A minibinder against a Psychrobacter DUF1285 domain

The chosen site on the DUF1285 domain-containing protein from Psychrobacter posed a problem of mixed chemistry. Leucine, phenylalanine and isoleucine side chains lay among serines, a histidine, an arginine and several glutamates, so a binder had to cover nonpolar surface while accommodating polar and charged neighbors.

Target sequence: MDLVIKSNGEWWHEGEKVTRESLVSLFASILWKEDHDGIAEYFLKTPVQKLRIQVEDAPLFINDVGIIKEDDESWLEFMTTTGDVVRLDNEHPITLQAYNPTLTHNVNVRADNKQEQTSEVSVRPYMTVRNGLTALIARHTFYHLTEIGELTECNGETILTLQSGAESYQISMPAD

Starting binder, 67 residues: QREEIEFFRRRAKEAAEEFERRNSGASSELKRMVRRFLRVLLSFDDDDSEDLLYILYRLFLAFVSLQ

Structure prediction before any mutation:
Amino acid sequence: MDLVIKSNGEWWHEGEKVTRESLVSLFASILWKEDHDGIAEYFLKTPVQKLRIQVEDAPLFINDVGIIKEDDESWLEFMTTTGDVVRLDNEHPITLQAYNPTLTHNVNVRADNKQEQTSEVSVRPYMTVRNGLTALIARHTFYHLTEIGELTECNGETILTLQSGAESYQISMPAD
Amino acid sequence: QREEIEFFRRRAKEAAEEFERRNSGASSELKRMVRRFLRVLLSFDDDDSEDLLYILYRLFLAFVSLQ
């Protein structure tokens, strides 16, 4: 079926944006991911069939984060554009992963395309949400994380340390 | 276009009622999903895409048919 999840979390059907949020949230609730020879394939799954869809980057998109205080602990809670609320914990890690710009509709081919570093500098933050589905974290949300957390420099790396619940989590970013 | 949306609304409502009568033993998860699909179907109006309504309806039937 001609249904595409864009890199920014928008859902498009036959080249037109799906604007009804309740429909998009419903479709997202039946997302199914399969790994075939290291290649992720995505579907809308029902009891009787799987309908294949296209995903540009991640199937989910996080555009908000907040701090939730329960008893004596503070939790980082993330919200997807499609209704998921996910706490940062050991089951929902945040990772930085290389993004291949040749797979997007807006390839980062510039006048300064002097080397392959464009694809390496396209490192993007993802969070594991549910059932193998990941979410791309919006740039403004990740920037907000750098304000919430603590940035330190260690051996040429920038380390973002985030407190969530009883644990701390570190995200190592190459310093330049 | 209104006639088609009202047709799908009526058919979806009838199918959901039949599902509830014939499948009282269905899991809570399935019943909740059927109700959620129905709610979204019933919210469609004249400004919505008929193609998306048709897709939603087909997915809905996949949940109610138990085939």

The binder's second helix lay along the target's helical Ser22 to Ile30 stretch, and the following loop met target Arg20. Its third helix reached from target His13 across Phe27 to Pro47. Each variant was made from the working design, the best so far, and compared with it. All structures and binding outcomes were computer predictions, not measurements.

Variant 1. M33K/F37Y was predicted to bind much worse. In the binder's second helix, Met33 had rested against target Ile30 and Phe37 against target Leu26. Placing a charge and a hydroxyl beside these nonpolar groups may have been costly, but the variant could not be placed reliably on the target.

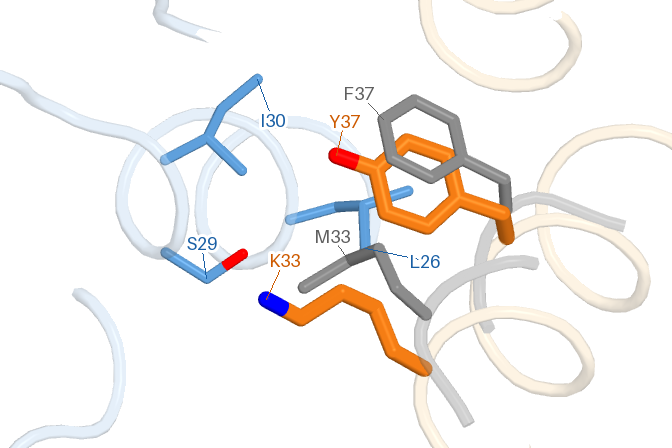
M33K/F37Y near target Leu26, Ser29 and Ile30, with old side chains in gray, new ones in orange and target residues in blue. Throughout, dashed lines are the polar contacts of just the one model drawn; the text counts only contacts that most of the models share.

Variant 2. F37L/V40M gave a large predicted loss. Binder Leu37 still met target Leu26, and Met40, like valine, covered target Ser22, Leu23 and Leu26. However, binder Arg36 lost its hydrogen bond to the target's Ser25 backbone, suggesting that the second helix depended on side-chain shape as well as hydrophobicity.

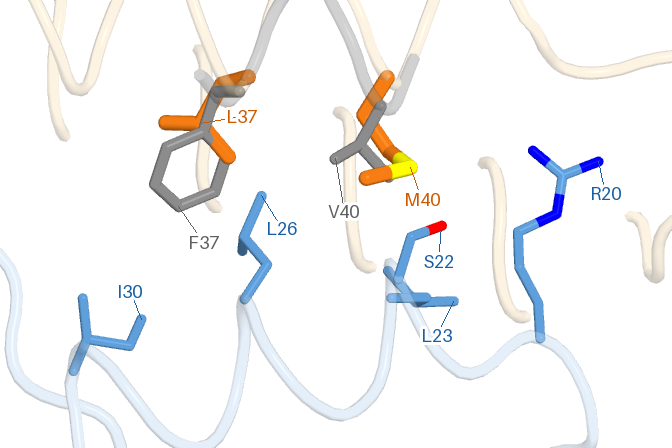
F37L/V40M beside target Ser22, Leu23 and Leu26.

Variant 3. With F37L/I55V/A62K, predicted binding fell sharply. The mutations shrank the binder side chains facing target Leu26 (position 37) and target Met1 and His13 (position 55), and put a lysine where alanine had touched target Thr46. No dependable complex emerged, leaving the cause unresolved.

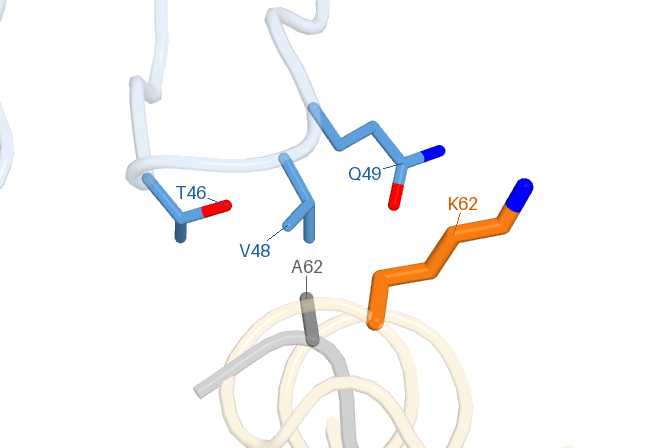
A62K near target Thr46, Val48 and Gln49.

Variant 4. F37L/V40I/L52A was also predicted to bind far worse. Leu52, in the binder's third helix, had spanned target His13, Val18 and Leu23, which alanine was probably too short to do. Both second-helix contacts with target Leu26 were altered too, and the binding arrangement became uncertain.

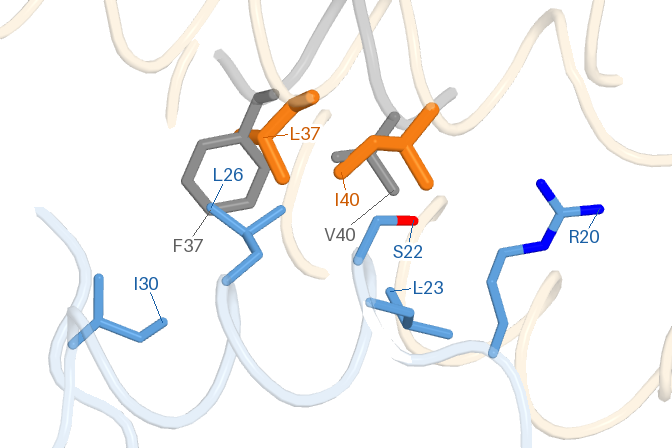
V40I and F37L near target Ser22, Leu23 and Leu26.

Variant 5. L56Y/L59T produced a steep predicted loss. Binder Leu56 had contacted target Leu23, and Leu59 target Phe27 and Leu51. A bulky tyrosine and a short, polar threonine plausibly fitted this oily surface poorly, although no reliable complex was available to confirm it.

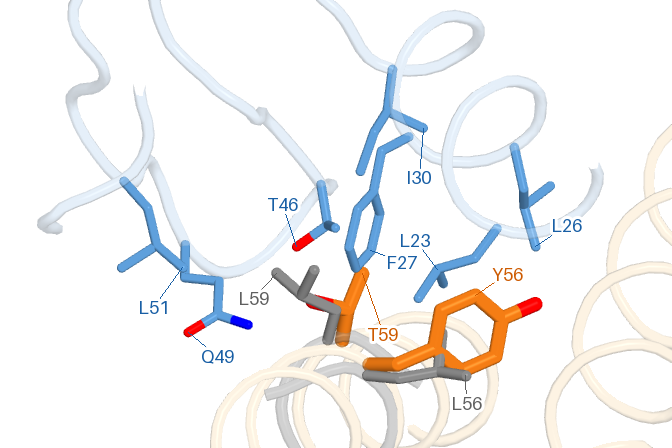
L56Y/L59T near target Leu23, Phe27 and Leu51.

Variant 6. E3P/F63L was predicted to bind better and became the working design. Binder Leu63 kept phenylalanine's contact with target Pro47 but left Thr46. Binder Met33 also reached target Pro47, and binder Asp45 gained a salt bridge to target Arg20. The smaller side chain may have let the helices settle differently, but Pro3, despite making no lasting target contact, could also have contributed.

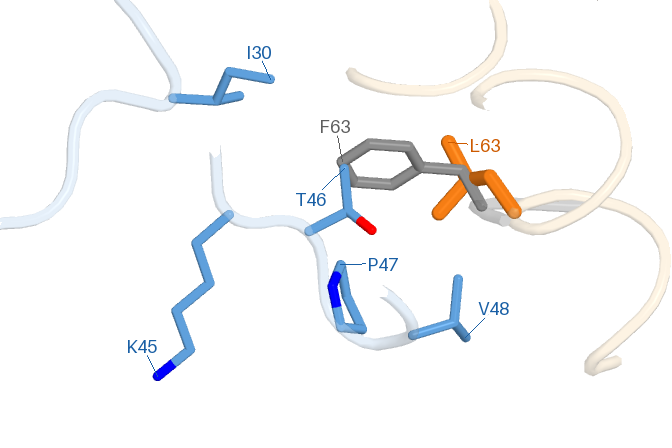
F63L beside target Thr46 and Pro47.

Variant 7. I55T/L59Y/L66V was predicted to weaken binding greatly. Binder Tyr59 kept leucine's contacts with target Gln49 and Leu51, added Ile30, Leu44 and Thr46, and hydrogen-bonded to the Leu44 backbone. Binder Thr55 lost target His13, while Val66 stayed against target Val48. The tyrosine's wider reach did not translate into a predicted gain in this combination.

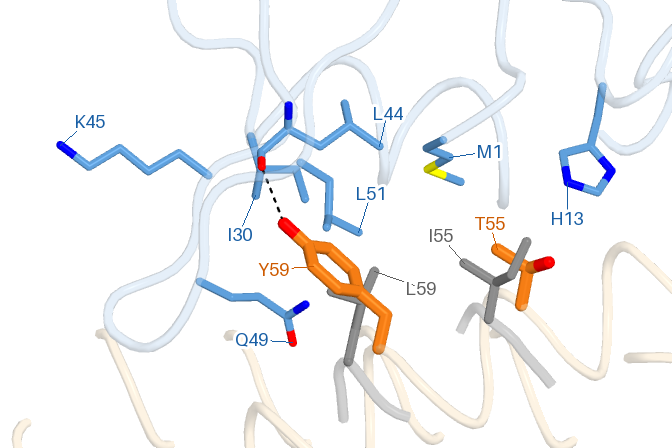
L59Y and I55T among target Met1, His13, Leu44, Gln49 and Leu51.

Variant 8. F37Y/F44I/L63Y brought a large predicted loss. Hydroxyl-bearing rings replaced the binder side chains facing target Leu26 and Pro47, and isoleucine replaced the loop phenylalanine beside target Arg20 and Leu23. Added polarity and altered shape were both possible causes, but the modelled placement was too uncertain to distinguish them.

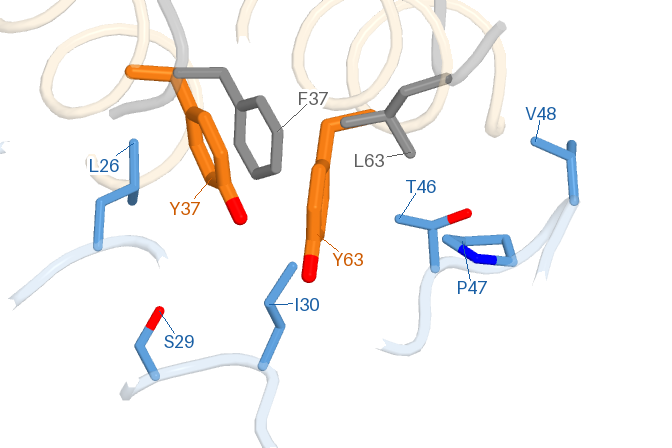
F37Y and L63Y near target Leu26 and Pro47.

Variant 9. For R36K/L52R/R58E, predicted binding was much worse. Binder Arg52 formed a salt bridge with target Glu16 and hydrogen bonds to the target's His13 and Glu16 backbone, but brought charge beside Val18 and Leu23. Binder Lys36 lost arginine's hydrogen bonds to target Ser25 and Ser29, and position 58 remained marginal. With the binder's Asp45 bridge to target Arg20 also gone, the new bonds apparently did not compensate.

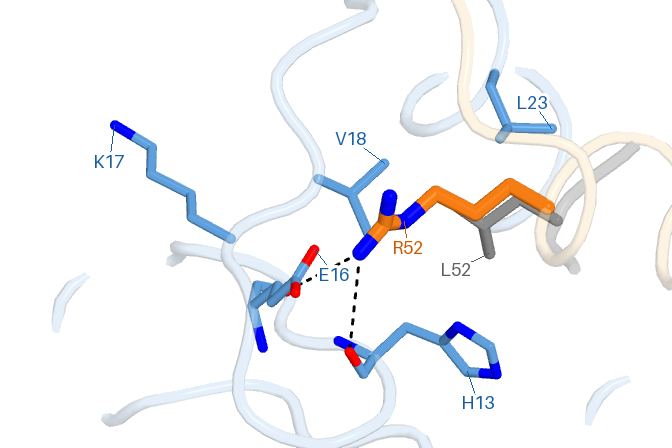
L52R among target His13, Glu16, Val18 and Leu23.

Variant 10. L59M/A62I yielded a predicted gain, and both mutations were carried forward. Binder Met59 traded target Gln49 for Phe27 while keeping Leu51. Binder Ile62 retained alanine's contact with target Gln49 and added Val48. Flexible methionine and larger isoleucine probably covered this nonpolar region more fully, though neither was tested alone.

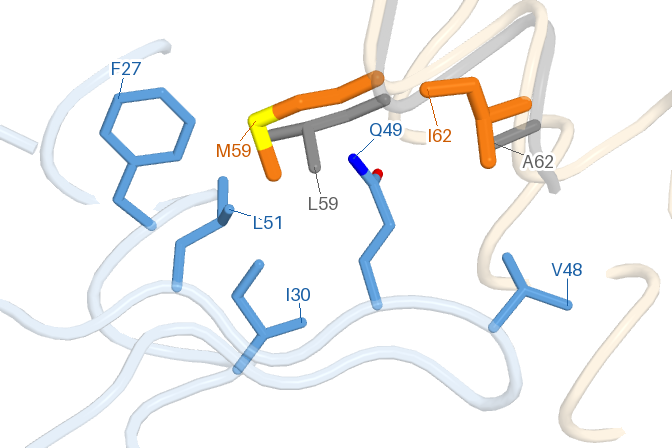
L59M/A62I beside target Phe27, Val48, Gln49 and Leu51.

Variant 11. R9K/D47G/I55D was predicted to bind better and replaced the working design. Binder Asp55 exchanged isoleucine's contacts with target Met1 and His13 for a hydrogen bond to His13, despite the nearby negative charge of target Glu14. Binder Leu56 gained target Phe27, and Met59 reached target Met1. Neither binder Lys9 nor Gly47 held a target contact, but glycine may have eased the loop's geometry, so the aspartate could not be given sole credit.

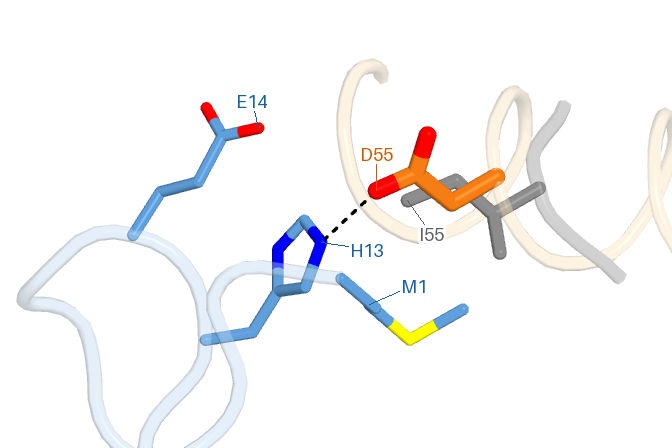
I55D beside target Met1, His13 and Glu14.

Variant 12. M33I/D45Y led to a large predicted loss. Binder Met33 had lain against target Thr46 and Pro47, whereas the shorter isoleucine only grazed Pro47. Binder Tyr45 touched target Arg20 but could not replace aspartate's salt bridge. Binder Phe44 also lost target Arg20 and Leu23, suggesting a loosened loop.

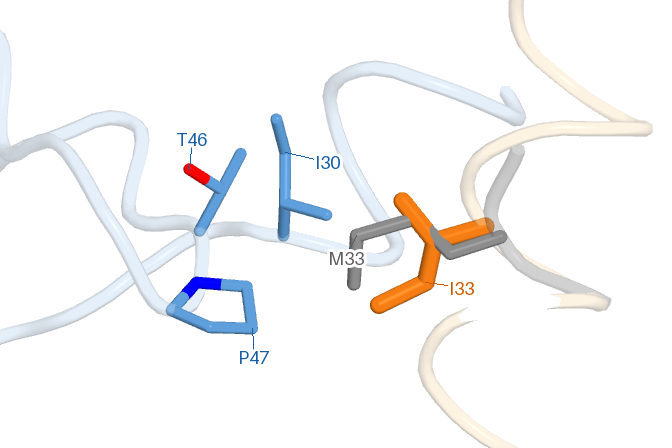
M33I near target Ile30, Thr46 and Pro47.

Variant 13. D48W/L52H was predicted to bind far worse. Binder Trp48 contacted target Arg20 and Leu23 at the expense of a salt bridge, and binder Ser43 lost its hydrogen bonds to that arginine. Binder His52 kept leucine's target neighbors, His13, Val18 and Leu23, but was more polar. Leaving the arginine with fewer polar partners was a likely cost.

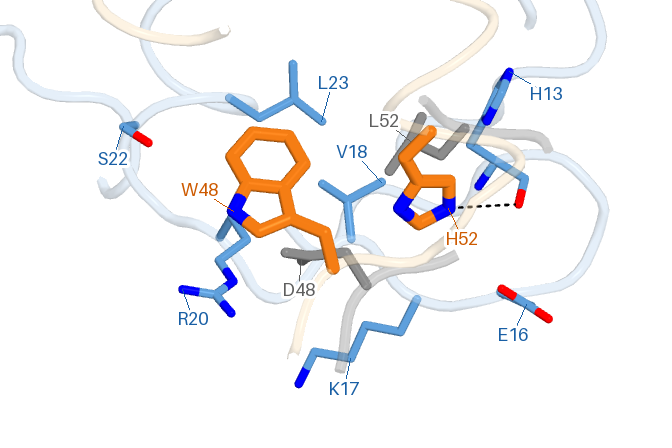
D48W/L52H among target His13, Val18, Arg20 and Leu23.

Variant 14. S43K/F44M left predicted binding essentially unchanged and was not adopted. Binder Lys43 kept the backbone hydrogen bond to target Arg20 but lost serine's side-chain bond, and Met44 only brushed target Arg20 and Leu23. The backbone bond and the retained loop aspartates may have been enough to hold the arginine.

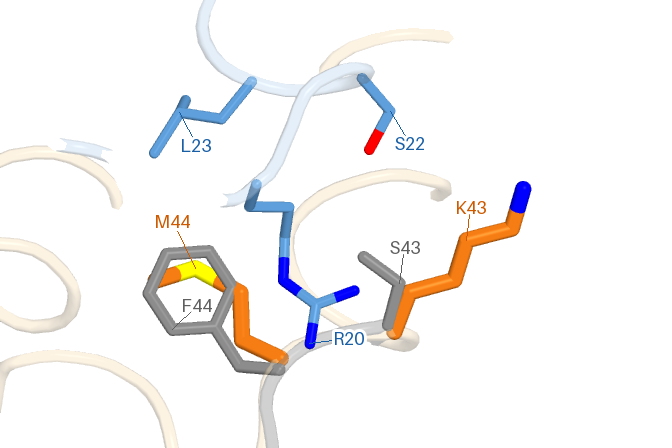
S43K/F44M beside target Arg20, Ser22 and Leu23.

Variant 15. R36V/F37I/D51K was predicted to bind worse. Binder Lys51 turned a likely repulsion from target Glu14 into a salt bridge, and Ile37 still met target Leu26. Binder Val36, however, lost the hydrogen bonds to target Ser25 and Ser29 and scarcely reached Leu26, which may have outweighed the improved charge pairing.

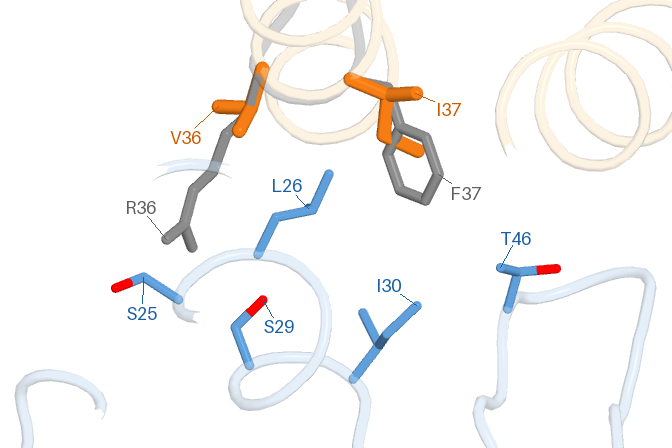
R36V and F37I near target Ser25, Leu26 and Ser29.

Variant 16. R36W/V40M caused a severe predicted loss. Binder Trp36 lay against target Ser25, Leu26 and Ser29 without arginine's hydrogen bonds. Binder Met40 kept valine's neighbors, but Ser43 lost its side-chain bond to target Arg20. Extra bulk along the second helix appeared to be a poor substitute for polar pairing.

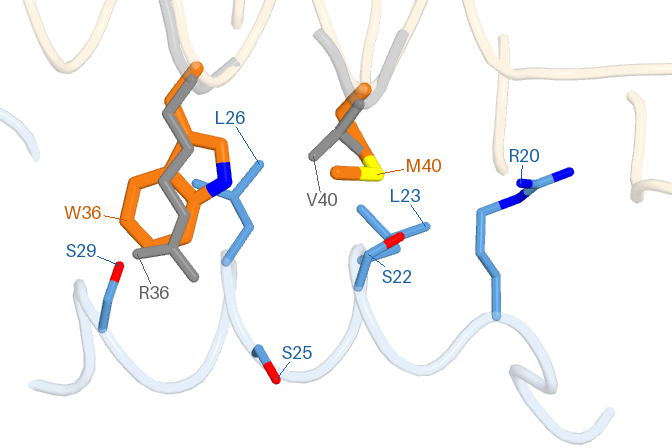
R36W/V40M along target Ser22, Leu23, Ser25, Leu26 and Ser29.

Variant 17. With L52G/D55Y/L66F, the binder was predicted to bind much worse. Its Tyr55 gave up the hydrogen bond to target His13 and reached Met1, Leu3, Phe27, Leu44 and Leu51, while its Phe66 stayed against target Val48. Binder Gly52 lost most of leucine's contact with target His13, Val18 and Leu23, probably leaving a gap and weakening the helix.

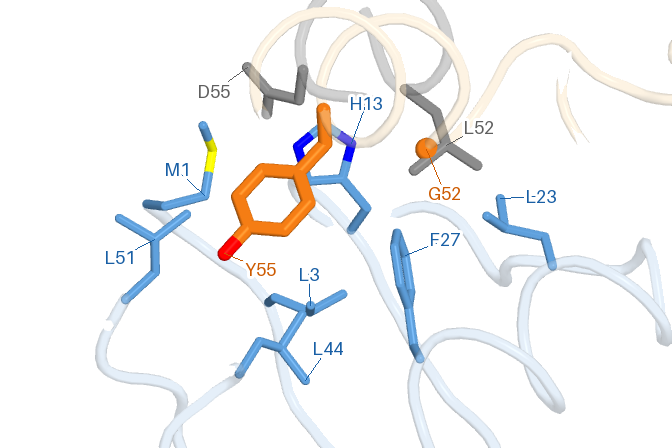
L52G and D55Y near target Met1, His13, Leu23 and Phe27.

Variant 18. L56N/Q67L resulted in a large predicted loss. Binder Leu56 had covered target Leu23 and Phe27, whereas the terminal Gln67 had only skimmed target Val48. An amide against that nonpolar pair was the likelier cause, although the variant had no trustworthy placement on the target.

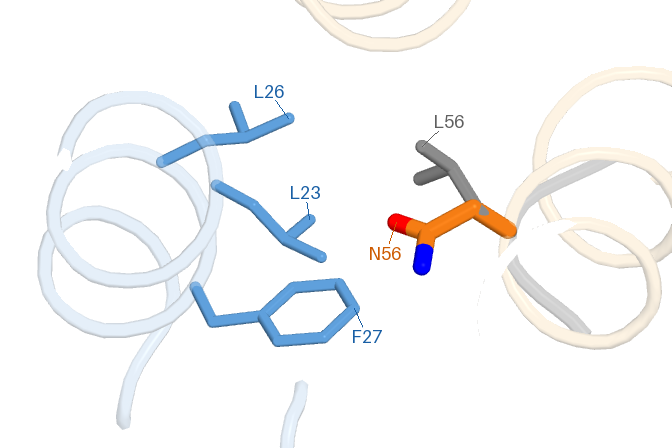
L56N near target Leu23, Leu26 and Phe27, with the variant laid onto the earlier design's pose.

Variant 11 was the best design overall. It carried E3P/R9K/D47G/I55D/L59M/A62I/F63L, had a confidently modelled interface, and was predicted to bind far better than the starting binder.

Final binder: QRPEIEFFKRRAKEAAEEFERRNSGASSELKRMVRRFLRVLLSFDDGDSEDLLYDLYRMFLILVSLQ

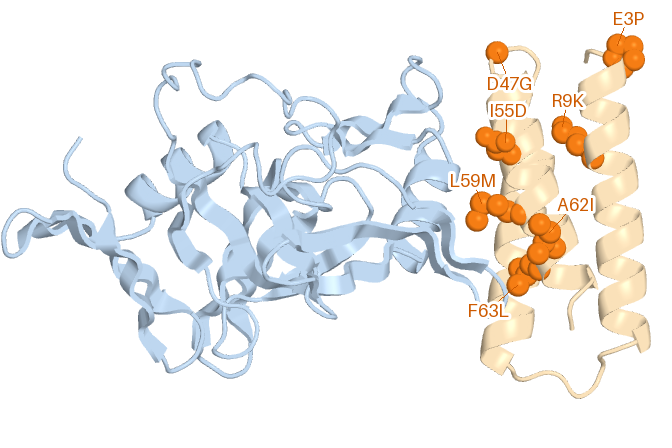
The final complex, with the target in pale blue, the binder in pale orange and side chains that differ from the start as orange spheres.

Because mutations were always made together, the preferences at single positions remained inferences. The predictions favored a closely fitted nonpolar center over target Leu23, Leu26 and Phe27, supplied by binder Phe37, Val40, Leu52 and Leu56. Every variant that altered one of these was predicted to bind worse, even with conservative replacements. Toward target Leu44 to Leu51, they favored flexible methionines at binder positions 33 and 59, isoleucine at 62 and leucine at 63.

Around that center, the predictions favored specific polar partners: binder Arg36 for target Ser25 and Ser29, binder Asp45 and Asp48 for target Arg20, and binder Asp55 for target His13. Binder positions 43 and 44 appeared more tolerant. The changes to avoid were polar or undersized side chains in the center and bulky aromatics in place of these polar partners, since added contacts repeatedly failed to rescue predicted binding when existing interactions were lost.